Mutations in an antibody Fv designed against a DUF190 protein

The target was the DUF190 domain-containing protein of Aciditerrimonas ferrireducens.

Target sequence: MATAVERRGGECERARRLVVYATEEDRVGKEPLWSWLVEQARELGLAGATVWRGVDGLGRSGRLRSDRFPDADDGFPMVVEVVDAAERIGRLLEELVAVEPDVLATLEEVDLYRPEAPSHPLDESGDH

Starting Fv, with heavy (HC) and light (LC) chains each numbered sequentially: VH: QVQLQQSDAELVKPGASVKISCKASGYIFKYYHMHWAKQKPEQGLEWIGYINPEDGETKYNEKFKGKATLTADKSSSTAYMQLNSLTSEDSAVYFCKRRGFSHWGQGTTLTVSS VL: DIQMTQSPASLSVSVGETVTITCRASENINNVVAWYQQKQGKSPQLLVYAAALLKDGVPSRFSGSGSGTQYSLKINSLQSEDFGSYYCQHYSKNSYTFGGGTRLEIK

Predicted complex (target, then binder):
């Protein structure tokens, strides 16, 4: 059962988590793929994206740069994570797959916790 | 919103040349290759080639080398395809298509007739 | 370059039937396949990408499958709005290859 537990003072909502596993050398045109992804997320109205730079990794080609394999061609691993509504994640994934059909990515359904806002919707006439 | 607006239908004579335009809006033009495709009535789609608007790099399907020439103008966000030495075999609908899945121009009908 | 062989070229079927359209690639294309629907006089519309991923908003009666050199588009419980032409596409970073198309007509 994937149902979130509701708590007083906060809410959970269903969201989707996209994680893209790229490298420094992956490109869309002349732009690094990780940078392009952040810009696409912004253009599609996603709330944000987080980019991590890996210190080590093994890619599909076996040629990622790390401290142990400094002459590898691909540069360091670059991981981009985005959590948002399923609809916006879907649009981002479509754009990504179209420009990088060999991309490695994972999708996950998650519950996104948001703290309670300082004000709440009124259920009653309490305006006195 | 992404839009690709192609130039109007053309009626031309054999041996002539034609230049079809594709004006892009709603995205950063230089970030995406512009592809072109040919579709004859009741036949499949044929990929012609692409242009990278940032630097003018092109790649062509071998069948269309010498027939098609692709150019782009970054300042007007417009891609162009010139077709040379037209014959009746060139009569078709031609589409521009931004790299990706969902953004096609409306098509430009070319009729080559004596 | 990679060739895509699509079959059948046409089908005549009734509403409510199940349809399967196939594409064979000339070499392993590792699921880099999209499927499009095209209505008369309009540009193609994406249905499926990456062999099996359904575009948002496309009805669940559409599904893609396959691997290696063999790929299929399946339409369960055909609706009247599903008639038209269907195309498979291999999409690489540097080129596109389309199948020959399948015309789906009302019997």
């Amino acid at each position: 059962m994937a149902t979130a537990v509701e708590r007083r003072g906060g809410e959970c909502e269903r969201a989707r988590r996209l994680v893209v596993y790229a490298t420094e050398e992956d490109r869309v045109g002349k732009e690094p793929l990780w940078s392009w992804l952040v810009e696409q997320a912004r253009e599609l109205g996603l709330a944000g994206a987080t980019v991590w730079r890996g210190v080590d990794g093994l890619g599909r080609s076996g040629r990622l740069r790390s401290d142990r394999f400094p002459d590898a061609d691909d540069g360091f691993p670059m991981v981009v994570e985005v959590v948002d509504a399923a609809e916006r994640i879907g649009r981002l994934l479509e754009e990504l797959v179209a420009v990088e059909p060999d991309v490695l990515a994972t999708l996950e359904e998650v519950d996104l916790y948001r703290p309670e806002a300082p004000s709440h919707p009124l259920d009653e006439s309490g305006d006195h | 919103q992404v839009q690709l607006q192609q130039s109007d239908a053309e009626l031309v004579k054999p041996g002539a040349s034609v230049k079809i335009s594709c004006k892009a809006s709603g995205y950063i033009f230089k970030y995406y290759h512009m592809h072109w495709a040919k579709q004859k009535p009741e036949q499949g789609l044929e990929w012609i080639g692409y242009i990278n608007p940032e630097d003018g790099e092109t790649k062509y399907n071998e069948k269309f080398k010498g027939k098609a020439t692709l150019t782009a103008d970054k300042s007007s966000s417009t891609a162009y395809m010139q077709l040379n030495s037209l014959t009746s075999e060139d009569s078709a609908v031609y589409f521009c298509k931004r790299r990706g899945f969902s953004h096609w121009g409306q098509g430009t009908t070319l009729t080559v007739s004596s | 370059d990679i060739q895509m062989t699509q079959s059948p070229a046409s089908l005549s079927v009734s509403v409510g039937e199940t349809v399967t359209i196939t594409c064979r690639a000339s070499e392993n294309i590792n699921n880099v396949v999209a499927w499009y629907q095209q209505k008369q006089g309009k540009s193609p519309q994406l249905l499926v990408y990456a062999a099996a991923l359904l575009k948002d908003g496309v009805p669940s009666r559409f599904s893609g499958s396959g691997s290696g050199t063999q790929y299929s588009l399946k339409i369960n419980s055909l609706q009247s709005e599903d008639f038209g032409s269907y195309y498979c596409q291999h999409y690489s970073k540097n080129s596109y290859t389309f199948g020959g198309g399948t015309r789906l007509e009302i019997k």

All structures and effects described here were predicted by a model, and none was checked by experiment.

Step 1. HC R98H replaced a CDR-H3 arginine that formed a salt bridge with target Glu95. Predicted binding was weaker than for the starting design, which remained the template (the best design so far). His98 could not be placed with confidence. Shorter and mostly uncharged, histidine probably could not maintain the bridge.

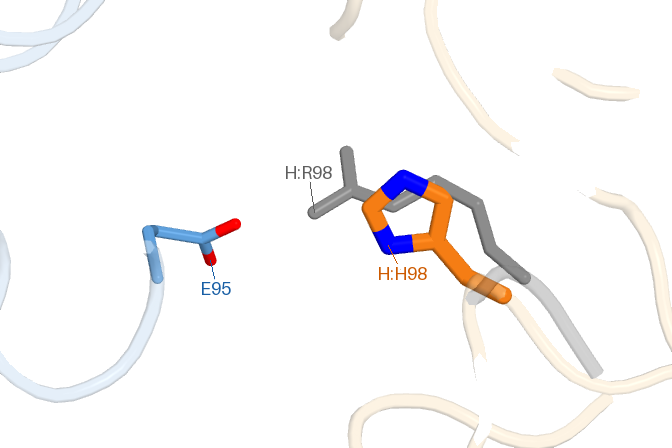
HC R98H, overlaid on the earlier design's pose near target Glu95, with the old side chain gray, the new one orange and target residues blue. Only one of the repeated predictions is pictured each time, with dashes for its possible hydrogen bonds; the text follows the consensus of the predictions, so the two can differ.

Step 2. HC F101Y added a hydroxyl to a CDR-H3 ring that rested against target Val97 and Ala98. The variant underperformed in silico. The position of Tyr101 was uncertain, but a polar group may have been costly to bury against this nonpolar patch.

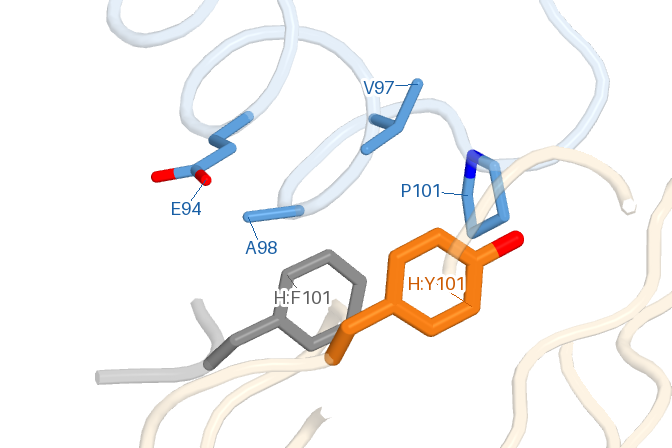
HC F101Y with target Glu94, Val97, Ala98 and Pro101.

Step 3. HC G100K put lysine in place of a CDR-H3 glycine that only grazed target Ala98. The result was a predicted loss. No reliable placement emerged for Lys100; the loop may have needed glycine's small size or backbone freedom.

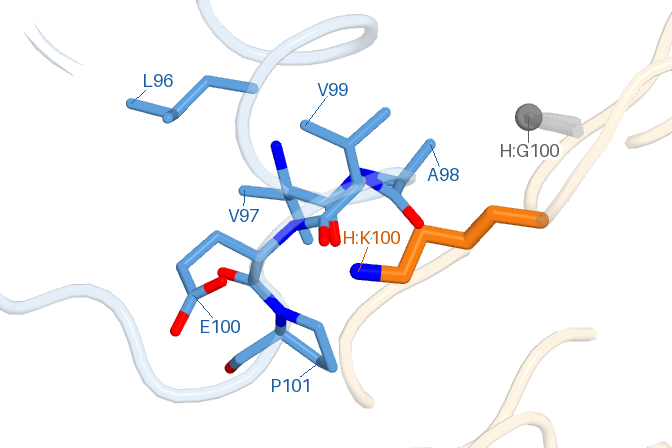
HC G100K, overlaid on the earlier design's pose, with target Leu96 through Pro101.

Step 4. HC G100W exchanged the same glycine, at the edge of target Ala98, for tryptophan. This also underperformed in silico, and Trp100 had no dependable pose. Losses with both a charged and an aromatic residue suggested a constraint on space or loop shape.

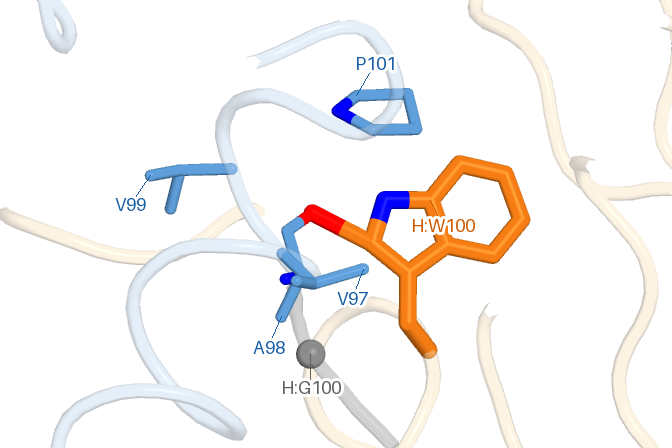
HC G100W with target Val97, Ala98, Val99 and Pro101.

Step 5. HC I28T and HC R99Q were made together. In CDR-H1, Ile28 had brushed target Glu43, while in CDR-H3, Arg99 had lain against target Val99 and hydrogen-bonded to its backbone. The pair gave a predicted gain and became the template. Thr28 stayed in marginal contact with Glu43, and Gln99 moved the packing and backbone bond to target Ala98. Glutamine may have fitted this backbone more comfortably, but neither mutation was tested alone.

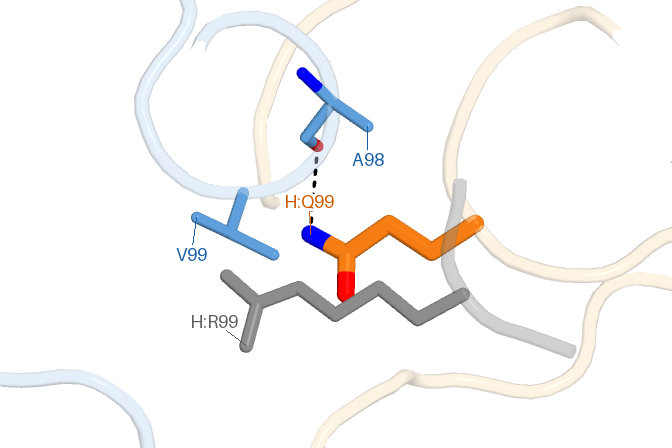
HC R99Q with target Ala98 and Val99.

Step 6. HC Y31L removed a CDR-H1 ring that packed against target Val28 and Trp36. Predicted binding was essentially unchanged, and the template was kept. Leu31 scarcely reached Val28, but HC Tyr32 gained packing against Trp36, possibly compensating.

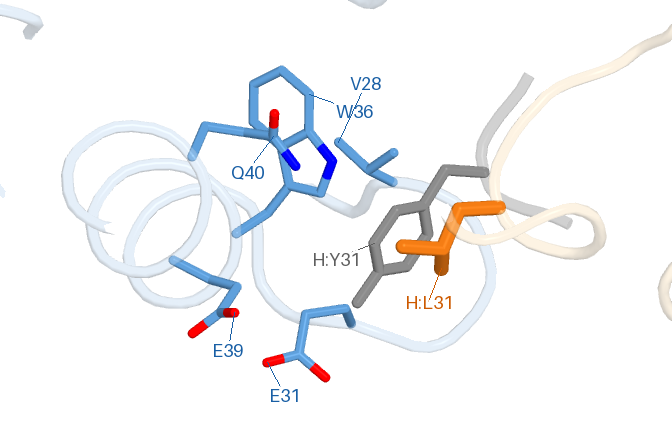
HC Y31L with target Val28, Glu31, Trp36, Glu39 and Gln40.

Step 7. HC Y31R put arginine in place of that same ring on target Val28 and Trp36. The variant outperformed the template in silico and replaced it. Arg31 formed a salt bridge with target Glu31, lay against Glu39 and hydrogen-bonded to Gln40. A long, positive side chain probably suited these acidic surroundings better than tyrosine or leucine.

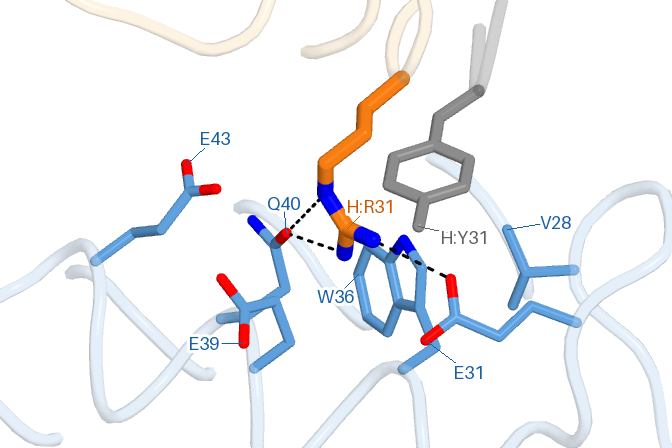
HC Y31R with target Val28, Glu31, Trp36, Glu39, Gln40 and Glu43.

Step 8. HC Y32R was combined with LC Y91R. HC Tyr32 had hydrogen-bonded to target Gln40 and Glu95, and LC Tyr91, in CDR-L3, had covered target Val97 and Ala98. A large predicted loss followed. HC Arg32 kept the Gln40 bond and formed a salt bridge with Glu95, while LC Arg91 contacted Ala98 and bonded to its backbone but left Val97. Putting charge on a nonpolar patch may have been costly, although either mutation could have been responsible.

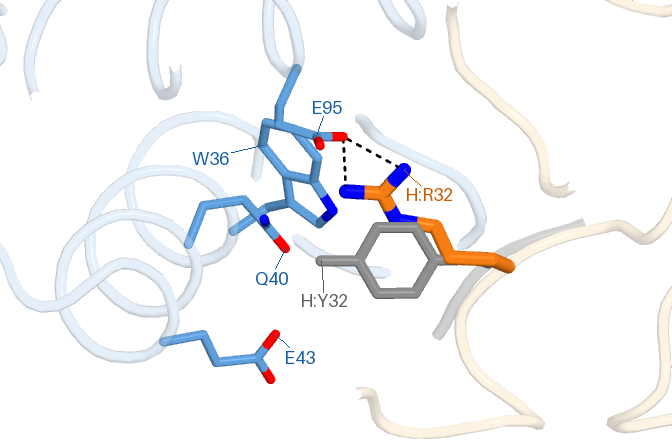
HC Y32R with target Trp36, Gln40, Glu43 and Glu95.

Step 9. LC D56K reversed the charge of a CDR-L2 aspartate that sat against the similarly charged target Glu87. Predicted binding was far weaker. Lys56 could not be located reliably, and the contacts did not explain why removing an apparent repulsion cost so much.

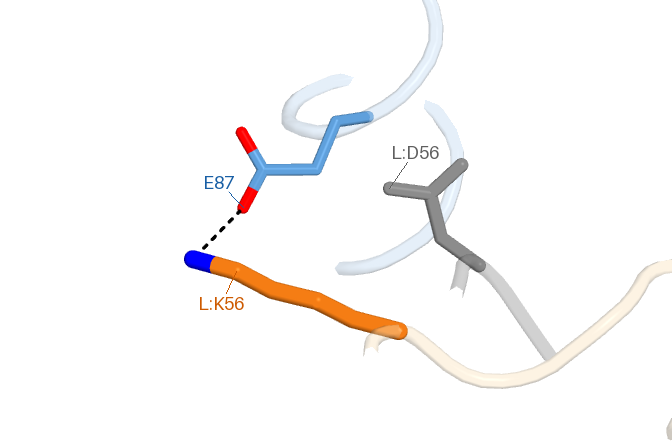
LC D56K with target Glu87.

Step 10. HC T28S removed a methyl group from a threonine that now hydrogen-bonded to target Glu43. The mutation was about neutral in silico and was not retained. Ser28 only skimmed Glu43, suggesting that the bond contributed little.

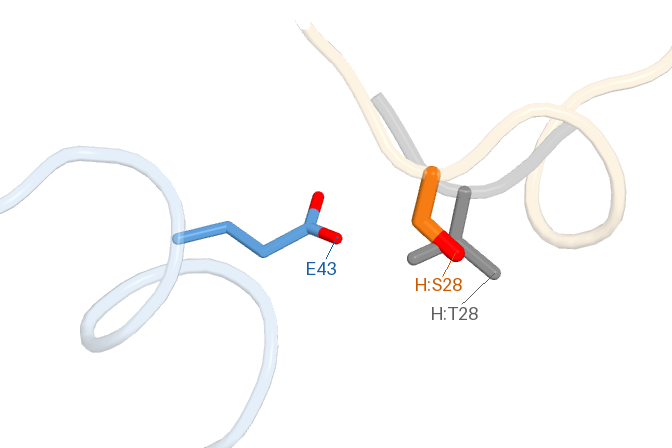
HC T28S with target Glu43.

Step 11. HC Y32F and LC K55S altered a tyrosine hydrogen-bonded to target Gln40 and Glu95 and a CDR-L2 lysine salt-bridged to target Glu94. Predicted binding held roughly level, so the template stood. Phe32 packed against target Trp36 and Gln40, and Ser55 hydrogen-bonded to Glu94. Elsewhere, HC Arg31 gained a bond to the Trp36 backbone, and HC Asp55 gained packing and a salt bridge with target Lys30. These additions may have offset the lost interactions.

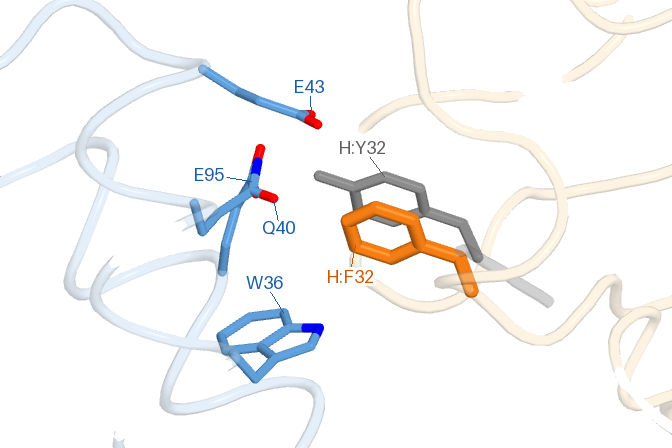
HC Y32F with target Trp36, Gln40, Glu43 and Glu95.

Step 12. LC V32K replaced a CDR-L1 valine that leaned on target Pro101. Predicted binding was stronger, and this variant became the template. Lys32 preserved the Pro101 contact and added a salt bridge with target Asp102, a likely source of the gain. HC Tyr32 also picked up target Val99. The framework residue LC Tyr49 traded packing on target Leu93 for a bond to the backbone of target Glu94, and HC Phe101 lost its Glu94 contact.

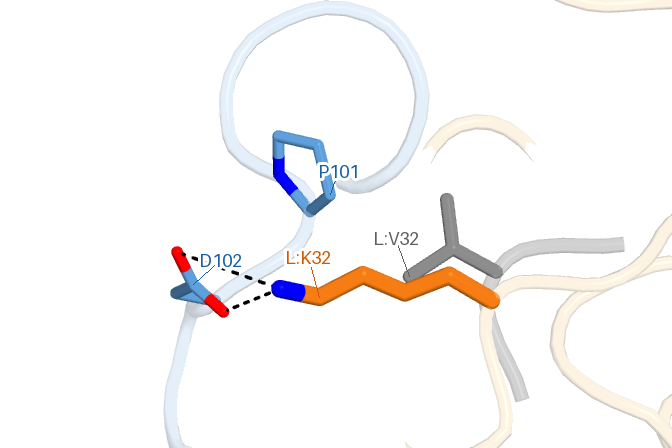
LC V32K with target Pro101 and Asp102.

Step 13. HC R31N and HC Y32Q changed adjacent CDR-H1 residues. Arg31 had bridged target Glu31 and Glu43 and contacted Trp36, Glu39 and Gln40; Tyr32 had engaged target Trp36, Gln40, Glu95 and Val99. The pair underperformed in silico. Asn31 made no lasting contact, and Gln32 hardly reached Val99. A new salt bridge between LC Asp56 and target Arg91 apparently could not make up for the lost network.

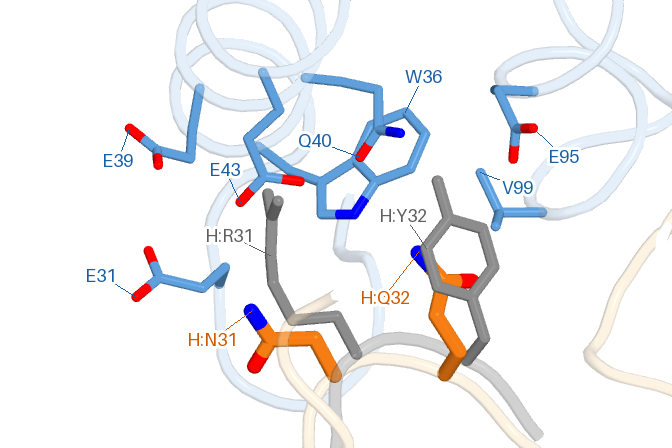
HC R31N and HC Y32Q with target Glu31, Trp36, Glu39, Gln40, Glu43, Glu95 and Val99.

Step 14. LC L53D substituted a CDR-L2 leucine in faint contact with target Leu93. This produced a predicted loss. Asp53 found no stable partner, and LC Tyr49 lost its bond to the target Glu94 backbone, although LC Asp56 gained a bridge to target Arg91. Extra negative charge may have been unfavorable near this acidic helix.

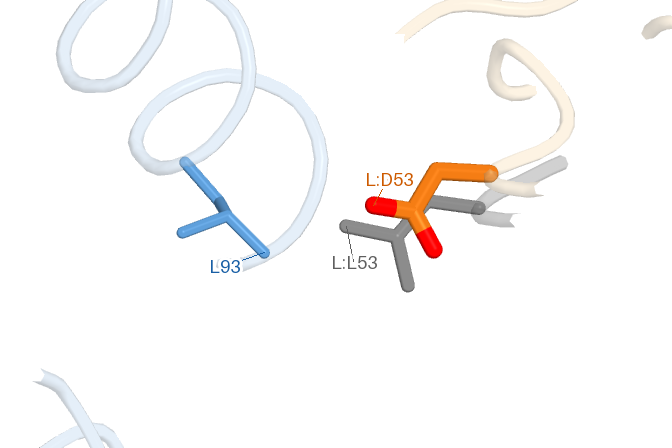
LC L53D with target Leu93.

Step 15. HC Y32F was paired with HC R98E. Tyr32 had packed against target Trp36 and Val99 and bonded to Gln40 and Glu95, while Arg98 had bridged Glu95. Predicted binding was weaker. Phe32 lay against target Gln40, Leu44 and Glu95, and Glu98 brought a like charge close to Glu95. HC residues 99 to 101 gained hydrogen bonds, but HC Arg31, LC Tyr49 and LC Asp56 lost contacts. Charge reversal was the likelier cause, given steps 1 and 11, though it was not isolated.

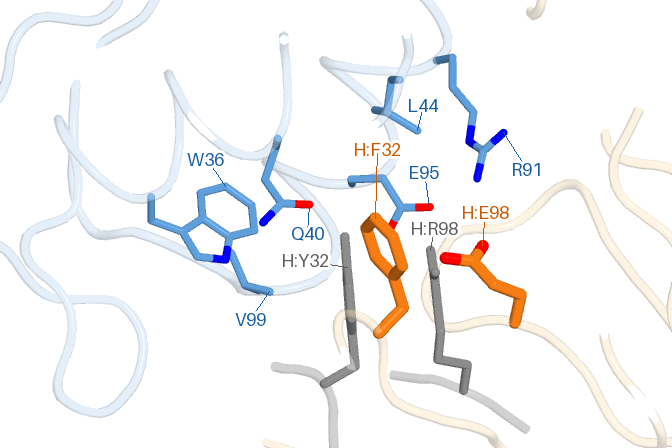
HC Y32F and HC R98E with target Trp36, Gln40, Leu44, Arg91, Glu95 and Val99.

Step 16. LC D56R replaced the aspartate resting against target Glu87. The variant underperformed in silico. Arg56 still touched Glu87 but formed no salt bridge. Both positive residues tried here thus lost ground, for reasons the contacts left unclear.

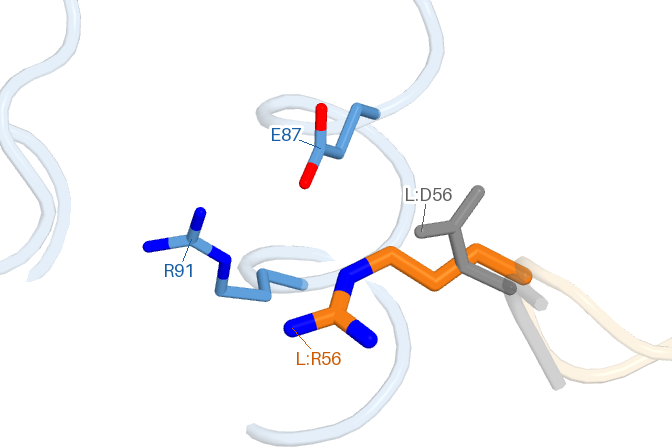
LC D56R with target Glu87 and Arg91.

Step 17. HC R31K exchanged the arginine that bridged target Glu31 and Glu43 and contacted Trp36, Glu39 and Gln40. The variant roughly matched the template in silico and was not adopted. Lys31 kept only the Glu31 bridge, and HC Tyr32 lost its bond to target Glu95. Positive charge near Glu31 therefore seemed to matter more than arginine's additional contacts.

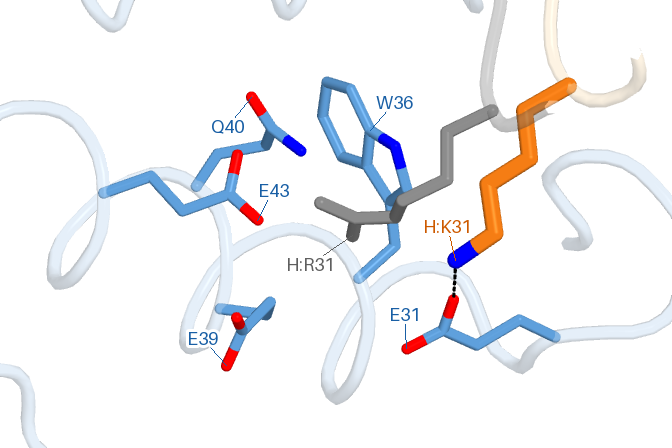
HC R31K with target Glu31, Trp36, Glu39, Gln40 and Glu43.

The best design was the template from step 12, carrying HC I28T, HC Y31R, HC R99Q and LC V32K. It far outperformed the starting Fv in silico, and its interface was predicted with moderate confidence.

Final sequence: VH: QVQLQQSDAELVKPGASVKISCKASGYTFKRYHMHWAKQKPEQGLEWIGYINPEDGETKYNEKFKGKATLTADKSSSTAYMQLNSLTSEDSAVYFCKRQGFSHWGQGTTLTVSS VL: DIQMTQSPASLSVSVGETVTITCRASENINNKVAWYQQKQGKSPQLLVYAAALLKDGVPSRFSGSGSGTQYSLKINSLQSEDFGSYYCQHYSKNSYTFGGGTRLEIK

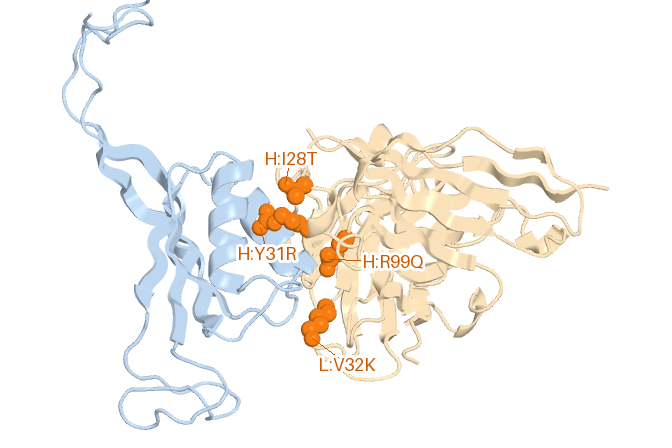
The final complex, with the target pale blue, the binder pale orange and side chains that differ from the start as orange spheres.

Overall, the predictions favored aromatic packing on the target's nonpolar patch, surrounded by well-placed positive charges. HC Phe101, LC Tyr49 and LC Tyr91 together covered target Val97, Ala98 and Pro101, while an aromatic ring at HC 32 met target Trp36. The favored charges were arginine or lysine at HC 31 for target Glu31, arginine at HC 98 for target Glu95, and lysine at LC 32 for target Asp102. HC Thr28 and HC Gln99 were favored as a pair, with serine also tolerated at HC 28.

The predictions argued against large residues at HC Gly100, a hydroxyl on HC Phe101, loss of positive charge at HC 98 and aspartate at LC 53. Double mutations that removed the HC 32 ring along with HC Arg31 or LC Tyr91 also fared poorly. Despite the target's acidic surface, positive charge did not help everywhere: at LC 56, aspartate was preferred to both lysine and arginine.